# A minibinder against a BppU N-terminal domain-containing protein

The surface covered by the binder was built around a β-strand of the target, a bacterial BppU N-terminal domain-containing protein. Hydrophobic side chains from neighbouring strands lay alongside it, with a glycine-containing loop at one end and a short helix nearby.

Target sequence: MSLLYYNLDVIQGSTFSVQLFATDSGGTAINLSGYDVRGVIKYNFGTGTELVDLSPSVNETSPYTAESGVIDVSLSAAQTATLPVTVGVYDIEMYSPNDSEVKKLLDGRVKIYPEVTNSSA

Starting binder, 63 residues: QYYKVKVSEKEFEEFAKKHASNFADYIKEVLKKELSMDKEDFKGLVIFIKQKNGSVDMLVYEQ

The predicted pose of the binder on its target:
Amino acid sequence: MSLLYYNLDVIQGSTFSVQLFATDSGGTAINLSGYDVRGVIKYNFGTGTELVDLSPSVNETSPYTAESGVIDVSLSAAQTATLPVTVGVYDIEMYSPNDSEVKKLLDGRVKIYPEVTNSSA
Amino acid sequence: QYYKVKVSEKEFEEFAKKHASNFADYIKEVLKKELSMDKEDFKGLVIFIKQKNGSVDMLVYEQ
Repeated sequence: MSLLYYNLDVIQGSTFSVQLFATDSGGTAINLSGYDVRGVIKYNFGTGTELVDLSPSVNETSPYTAESGVIDVSLSAAQTATLPVTVGVYDIEMYSPNDSEVKKLLDGRVKIYPEVTNSSA
Repeated sequence: QYYKVKVSEKEFEEFAKKHASNFADYIKEVLKKELSMDKEDFKGLVIFIKQKNGSVDMLVYEQ
């Protein structure tokens, strides 16, 4: 668990996206140069089966750079269509090469809602 | 202390694009306006979360 918690709502068969703007203790954007970001959704903590890879990415599209602390998280409609209707858990963390530094930025629950008119699997 | 505060998406986007890497003044302004917290030097963890629909939440953990 991180110090910051945020619950996500995901609708099967619909695209999902959020942007994170992370700052340090002085309000300065976290410099993500030399780091990468990762995160997954699971059924539950620990031994839970991975439901989907969130595949977060550092946003370097102008005006943002790696020094801007901006992280994009998205799932396609095809990805969300594969998810079960359940309440899962997720986290987002930043890490350096060989995991010499790992910082959990955010975690929470993910509620996955059924889509009434879809024909997905 | 943990706080979740909804902020104006328009004001947040204007600030983020203009100041790119320095949110200290914006964070202080939001804390003062929304929580009546007048901080000269804010110390804490802050993440802004922008939803697809444009809604923005400021998450704050103050030491």

In the starting model, the binder's second strand, V46 to K50, paired with target Q19 to T23. Binder I47 and I49 faced a patch including target L4, Y6, V18 and L20, while binder F12 and F48 rested on target F21. Every structure and outcome here was computed, and none was measured. In each trial, a script made substitutions in the parent, the best design up to that point.

## Trial 1: K39L/K52P

K39L/K52P was predicted to be tolerated. Binder loop position 39 made no lasting contact as either residue. K52 had hydrogen-bonded to target T15 and the backbone of S17, whereas proline, which has no amide hydrogen, simply leaned on S17. The bonds at this end of the strand seemed dispensable. The parent was kept.

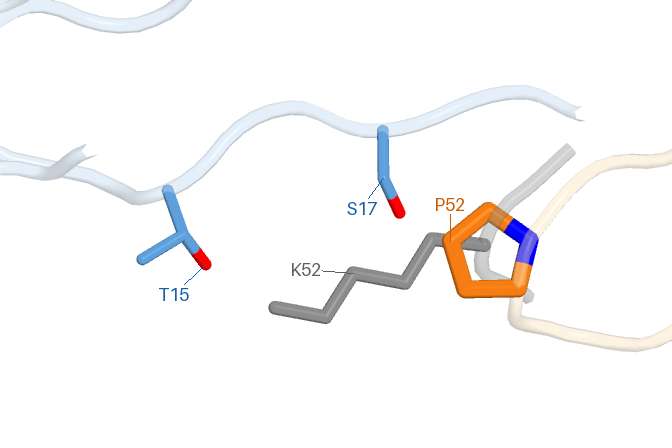
K52P beside target T15 and S17, with the old side chain gray, the new one orange and target residues blue. These views use one predicted model apiece and draw its polar contacts as dashes; only those that persist from model to model count as bonds in the text.

## Trial 2: Y2H/L45P

Y2H/L45P left predicted binding essentially unchanged. In the binder's first strand, histidine preserved the tyrosine's packing on target L4 and its bond to the Y5 backbone, and also packed on Y5. In the loop before the pairing strand, P45 met target L4 where leucine had met L3. Binder G44 lost its backbone bond to target S25, so gains and losses may have cancelled.

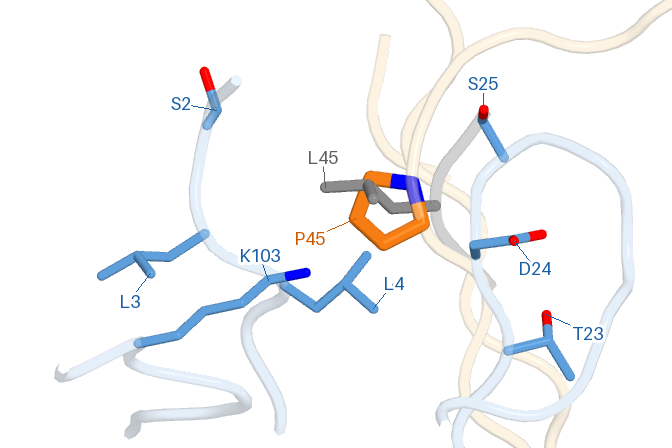
L45P with target S2 to L4, T23 to S25 and K103.

## Trial 3: A16P/F48I/K52R

A16P/F48I/K52R came out behind in the prediction. I48 retained both the backbone bonding and the packing with target F21, but R52 only grazed target S17. P16, in the binder's first helix, lost alanine's faint contact with target F21 and Y64. Binder S21 and F23 also lost their backbone bonds to target A29 and G27. Proline may have distorted the helix and displaced the following loop, although it was not tested alone.

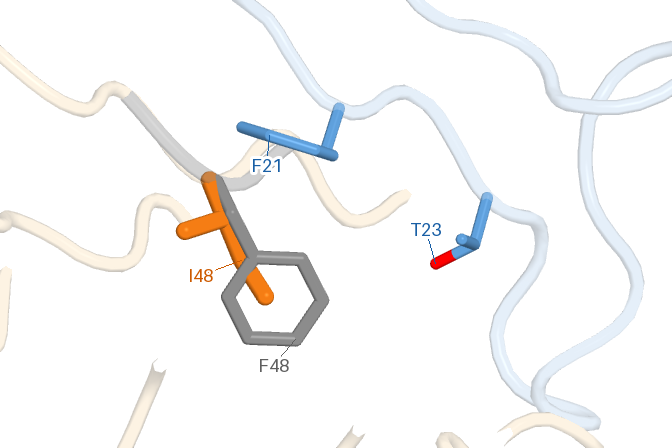
F48I next to target F21 and T23.

## Trial 4: F12W/A20I/K50Q

With F12W/A20I/K50Q, the prediction stayed level with the parent. Tryptophan in the first helix covered target F21 as phenylalanine had. Loop residue I20 reached target P63, where alanine had only brushed A29 and S68. Q50 kept the backbone pairing with target Q19, an interaction that needs no particular side chain.

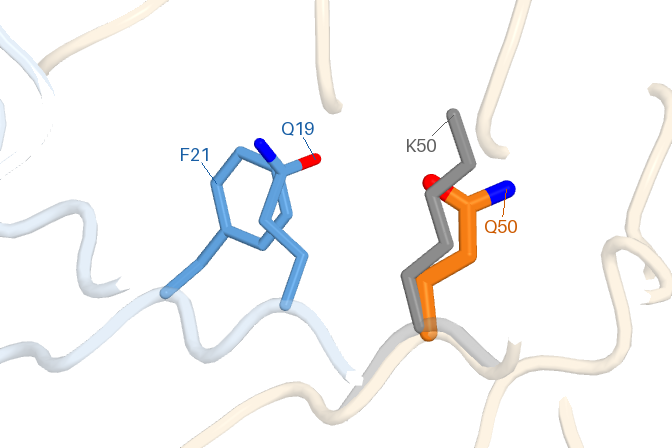
K50Q with target Q19 and F21.

## Trial 5: A24H/Y61V

A24H/Y61V was predicted to impair binding. H24, in the binder's second helix, turned a glancing contact into a hydrogen bond with the target G26 backbone. Valine in the third strand, however, gave up the tyrosine's contact with target L3. Binder L45 also left L3, and binder I47 left target L4. Looser packing along the target's N-terminus may have outweighed the new bond.

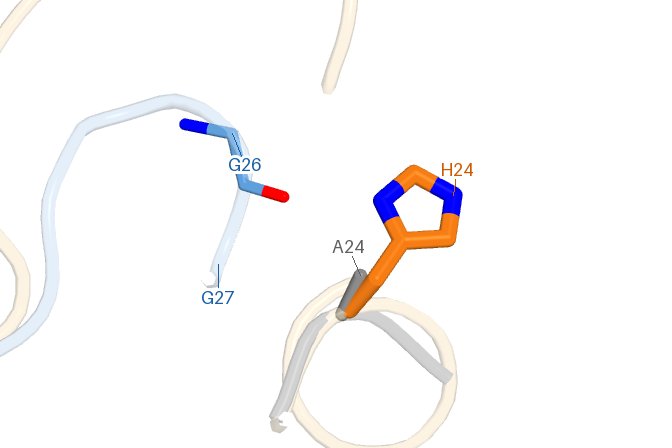
A24H beside target G26 and G27.

## Trial 6: K52E/D57I

The prediction treated K52E/D57I as neutral. Despite the reversed charge, E52 bonded to target T15 and S17 just as lysine had, suggesting that charge mattered little there. In the third strand, I57 lost the aspartate's hydrogen bond to target Y6 and scarcely reached the ring, at no evident net cost.

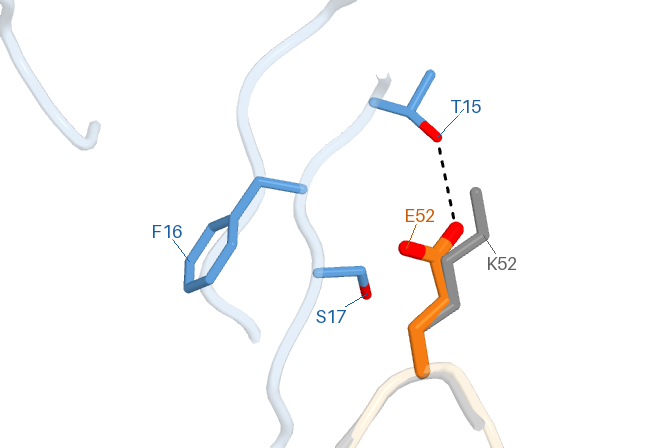
K52E alongside target T15, F16 and S17.

## Trial 7: F42Y/L45A/K50Y

F42Y/L45A/K50Y was predicted to bind worse. Binder loop residue Y42 remained at the fringe, near target S25 and G26, and A45 contacted target L4 instead of L3. Y50 kept its backbone pairing and added packing on target Q19, while binder I49 lost touch with target V18. These mixed changes did not clearly explain the decline.

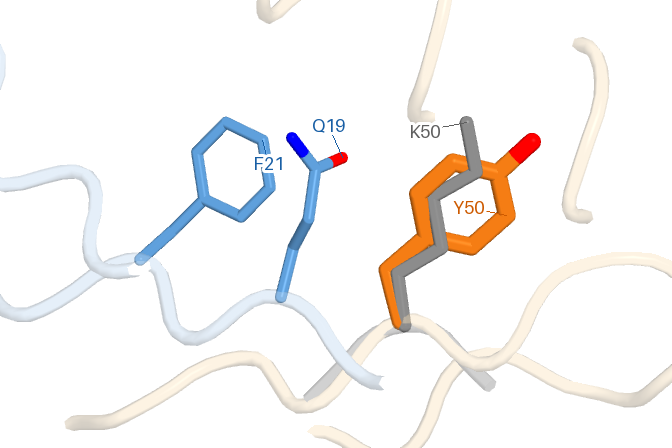
K50Y with target Q19 and F21.

## Trial 8: F12L/V46M

F12L/V46M was predicted to be damaging. L12 still packed on target F21. M46, at the start of the pairing strand, stayed paired with target T23 and packed against it, but lost a further hydrogen bond made by the valine's backbone. The bond between binder S21 and target A29 went too. Giving up a β-branched residue, which suits a strand, or an aromatic partner for F21 could have been responsible.

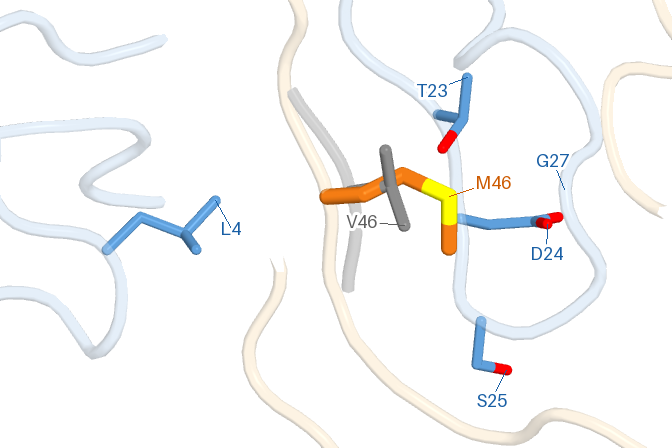
V46M among target L4, T23, D24, S25 and G27.

## Trial 9: A20P/S21K/L45P

A20P/S21K/L45P came out ahead in the prediction. In the loop between the binder's helices, P20 packed on target Y64, a firmer contact than any the alanine had made. K21 kept serine's backbone bond to target A29, and its longer side chain lay against target E67 and formed a salt bridge with it. P45 again met target L4, while binder I47 and L59 picked up target L106 and L4, respectively.

L45P had brought no net gain in trial 2, so better seating of the 20–21 loop was the likelier explanation, though no substitution was isolated. All three were carried forward as the new parent.

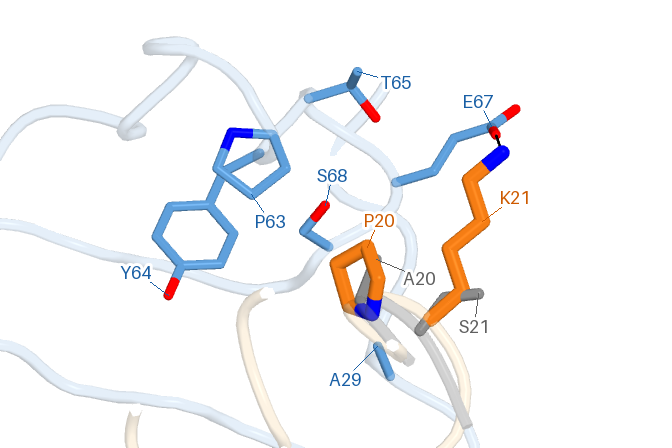
S21K and A20P with target A29, P63, Y64, T65, E67 and S68.

## Trial 10: K43S/F48K

K43S/F48K was predicted to bind far worse. Binder loop position 43 lost its backbone hydrogen bond to target S25. K48 still lay against target F21, but the backbone pairing between them was gone. Isoleucine had preserved that pairing, so a charged side chain at this hydrophobic spot plausibly unsettled the centre of the shared sheet, perhaps compounded by K43S.

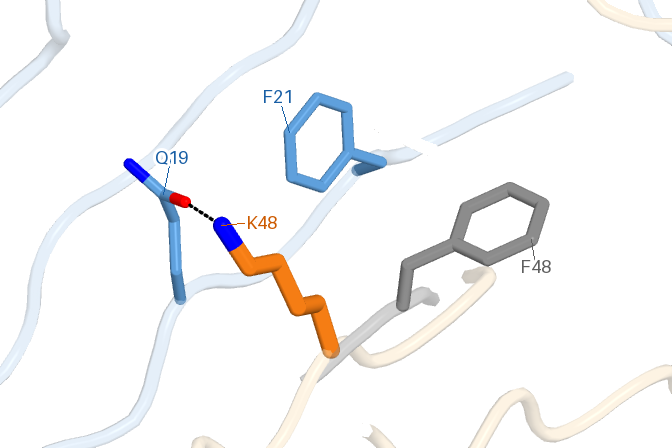
F48K near target Q19 and F21, with the old binder laid onto the new pose.

## Trial 11: Y61K/E62K

Y61K/E62K made no appreciable difference to predicted binding. In this parent, binder Y61 only skimmed target L3 and L4, and the lysine settled on target S2 instead. Position 62 had no persistent contact before or after. The end of the third strand appeared peripheral enough to accept extra positive charge.

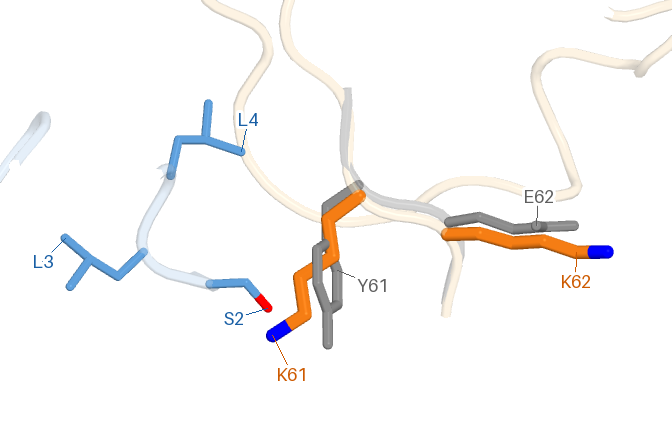
Y61K and E62K near target S2, L3 and L4.

## Trial 12: I27L/P45R/I47L

I27L/P45R/I47L was predicted to be tolerated. Binder position 27, in the second helix, remained marginal. R45 kept contact with target L4 and added M1, though it brought a like charge near target K103. L47 held on to target A22 and L106 but lost L4 and L105. New packing by binder F23 and F42 on target G27 and S25 may have compensated.

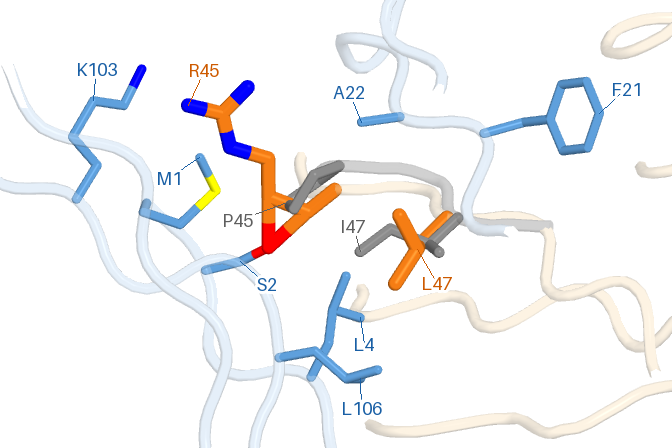
I47L and P45R with target M1, S2, L4, F21, A22, K103 and L106.

## Trial 13: K21N/V46S/I47L

The prediction put K21N/V46S/I47L behind the parent. N21 kept the backbone bond to target A29 but exchanged the packing and salt bridge with E67 for a hydrogen bond to S68. S46, like methionine earlier, stayed paired with target T23 but lost the additional bond. L47 again lost target L105. Since I47L had appeared in a tolerated design, suspicion fell mainly on positions 21 and 46.

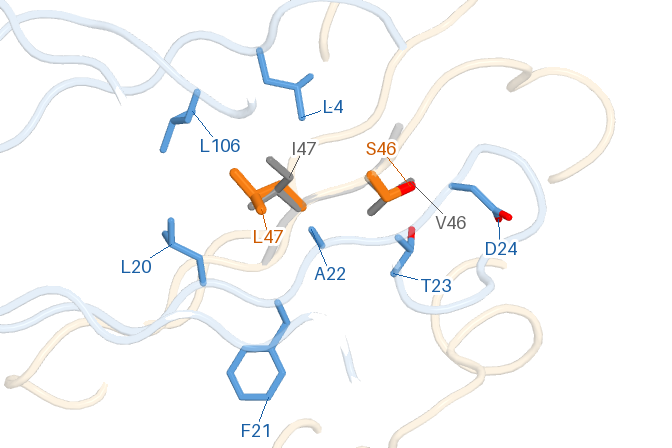
I47L and V46S with target L4, L20 to D24 and L106.

## Trial 14: A16N/K21I

A16N/K21I came out even with the parent in the prediction. I21 could not form a salt bridge, but still packed on target E67 and bonded to the A29 backbone. N16 gained a hydrogen bond to target Y64, while binder K17 and P20 lost target P63 and Y64. Either packing on E67 mattered more than charge, or the new bond made up the difference.

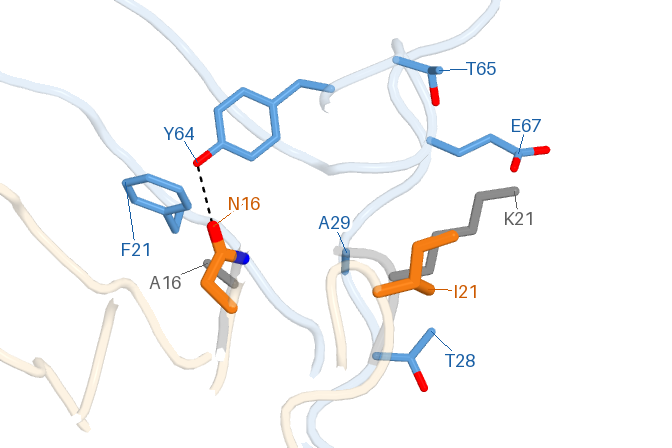
K21I and A16N with target F21, T28, A29, Y64, T65 and E67.

## Trial 15: N22D/A24P/K50E

N22D/A24P/K50E was predicted to impair binding. Binder loop residue D22 stayed at the edge of target G27, P24 packed more closely on G27 than alanine had, and E50 remained paired with target Q19. The contacts offered no explanation. Added negative charge near an acidic target, or proline's constraint on the second helix, might have contributed.

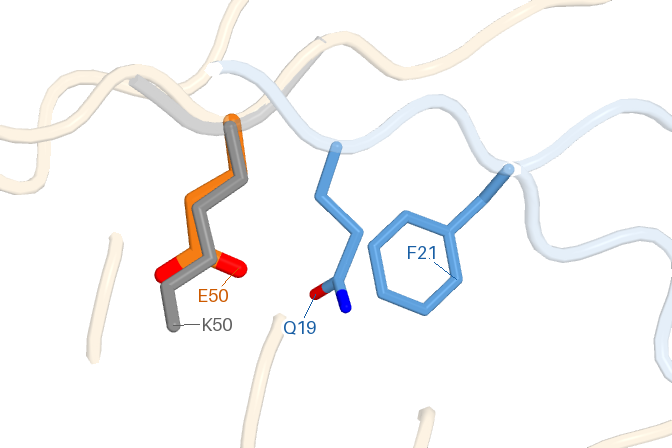
K50E beside target Q19 and F21.

## Trial 16: K4W/D57L

Predicted binding held steady with K4W/D57L. Binder K4, in the first strand, had lain against target Y6, but tryptophan found no stable contact. L57 packed on Y6 without the aspartate's hydrogen bond, and binder L59 lost contact with the ring. As in trial 6, the residues surrounding Y6 seemed to have some latitude.

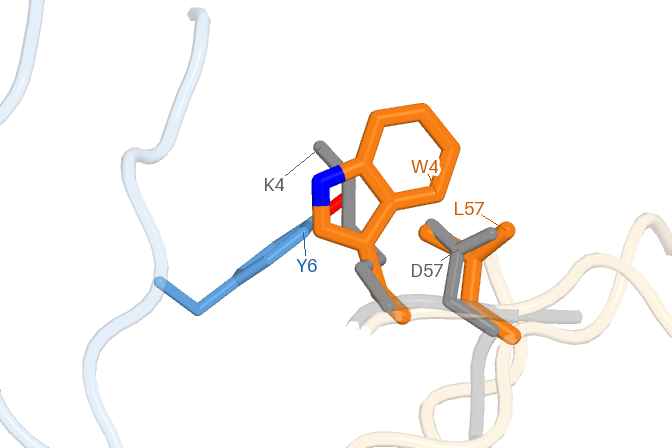
D57L and K4W around target Y6.

## Trial 17: P20Q/I49D

P20Q/I49D fell far behind in the prediction. Q20 contacted target P63 instead of Y64. D49 hydrogen-bonded to target Y6 and stayed against Y6 and L20, but lost V18, and binder Q51 and K52 lost their bonds to target Y6 and T15. Position 20 had accepted other residues, so the likelier cause was a carboxylate in the hydrophobic patch, where one hydrogen bond would hardly repay the loss of surrounding water.

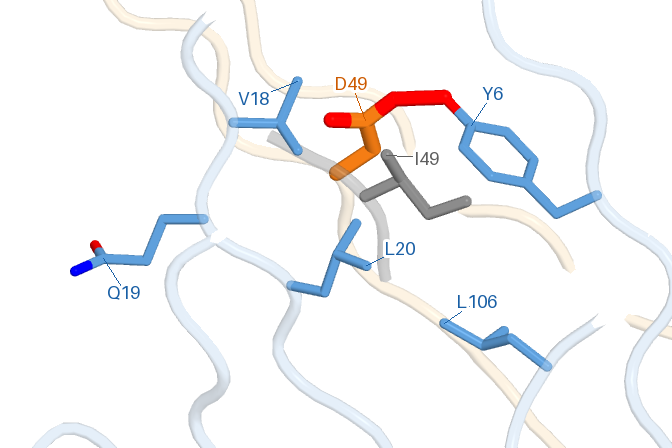
I49D among target Y6, V18, Q19, L20 and L106.

## Trial 18: F23L/K39L

F23L/K39L was predicted to improve binding. L23, in the second helix, kept phenylalanine's packing on target T23 and its backbone bond to G27. L39 traded the lysine's hydrogen bond to the target S25 backbone for packing on G26. Binder A24 now packed on target G27 and bonded to its backbone, although binder I47 lost target L106.

The smaller leucine at 23 may have let the helix settle closer to the glycines, whose lack of side chains permits a close approach. K39L had made no contact in trial 1, but the parent had since changed, and the two contributions could not be separated. Both substitutions were kept.

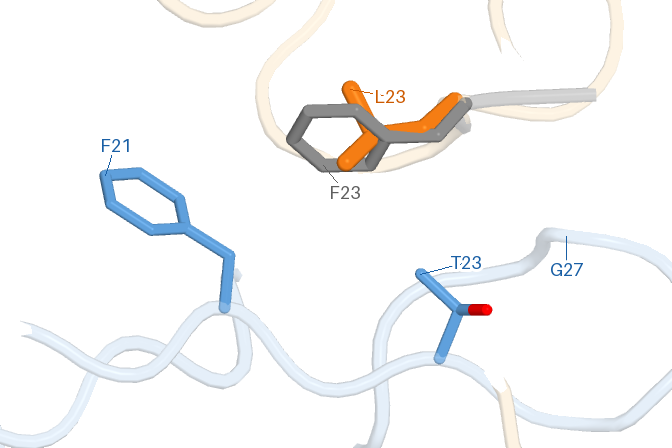
F23L with target F21, T23 and G27.

## The resulting design

The best design came from trial 18 and carried A20P/S21K/F23L/K39L/L45P. It was predicted to bind far better than the starting binder, with a confidently modelled interface.

Final sequence: QYYKVKVSEKEFEEFAKKHPKNLADYIKEVLKKELSMDLEDFKGPVIFIKQKNGSVDMLVYEQ

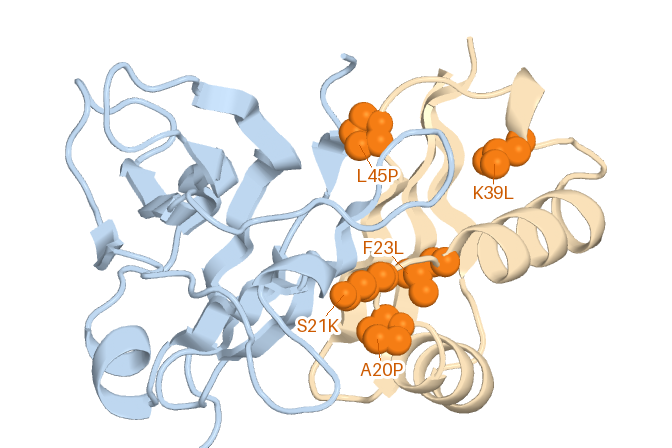
The whole final complex, with the target pale blue, the binder pale orange and side chains that differ from the start as orange spheres.

## What this target wanted from a binder

The predictions favored a binder strand, positions 46 to 50, paired with target Q19 to T23 and carrying hydrophobic side chains: valine at 46, isoleucine or leucine at 47, phenylalanine at 48 and isoleucine at 49. Binder 47 and 49 covered the patch around target L4, Y6, V18, L20 and A22. Binder 48 shared target F21 with position 12, where either phenylalanine or tryptophan served.

Beyond the strand, they favored proline at binder 20 against target Y64, and a side chain at 21 able to pack on target E67, either lysine or isoleucine. Leucines at binder 23 and 39, with alanine at 24, suited target T23, G26 and G27. Binder positions 4, 45, 52, 57 and 62 accepted varied chemistry.

The clearest thing to avoid was a charge at binder 48 or 49, each of which accompanied a large predicted loss. Designs that replaced V46 or A24, or put proline at 16, also fared worse. Because substitutions always came in groups, these preferences remained inferences from the models.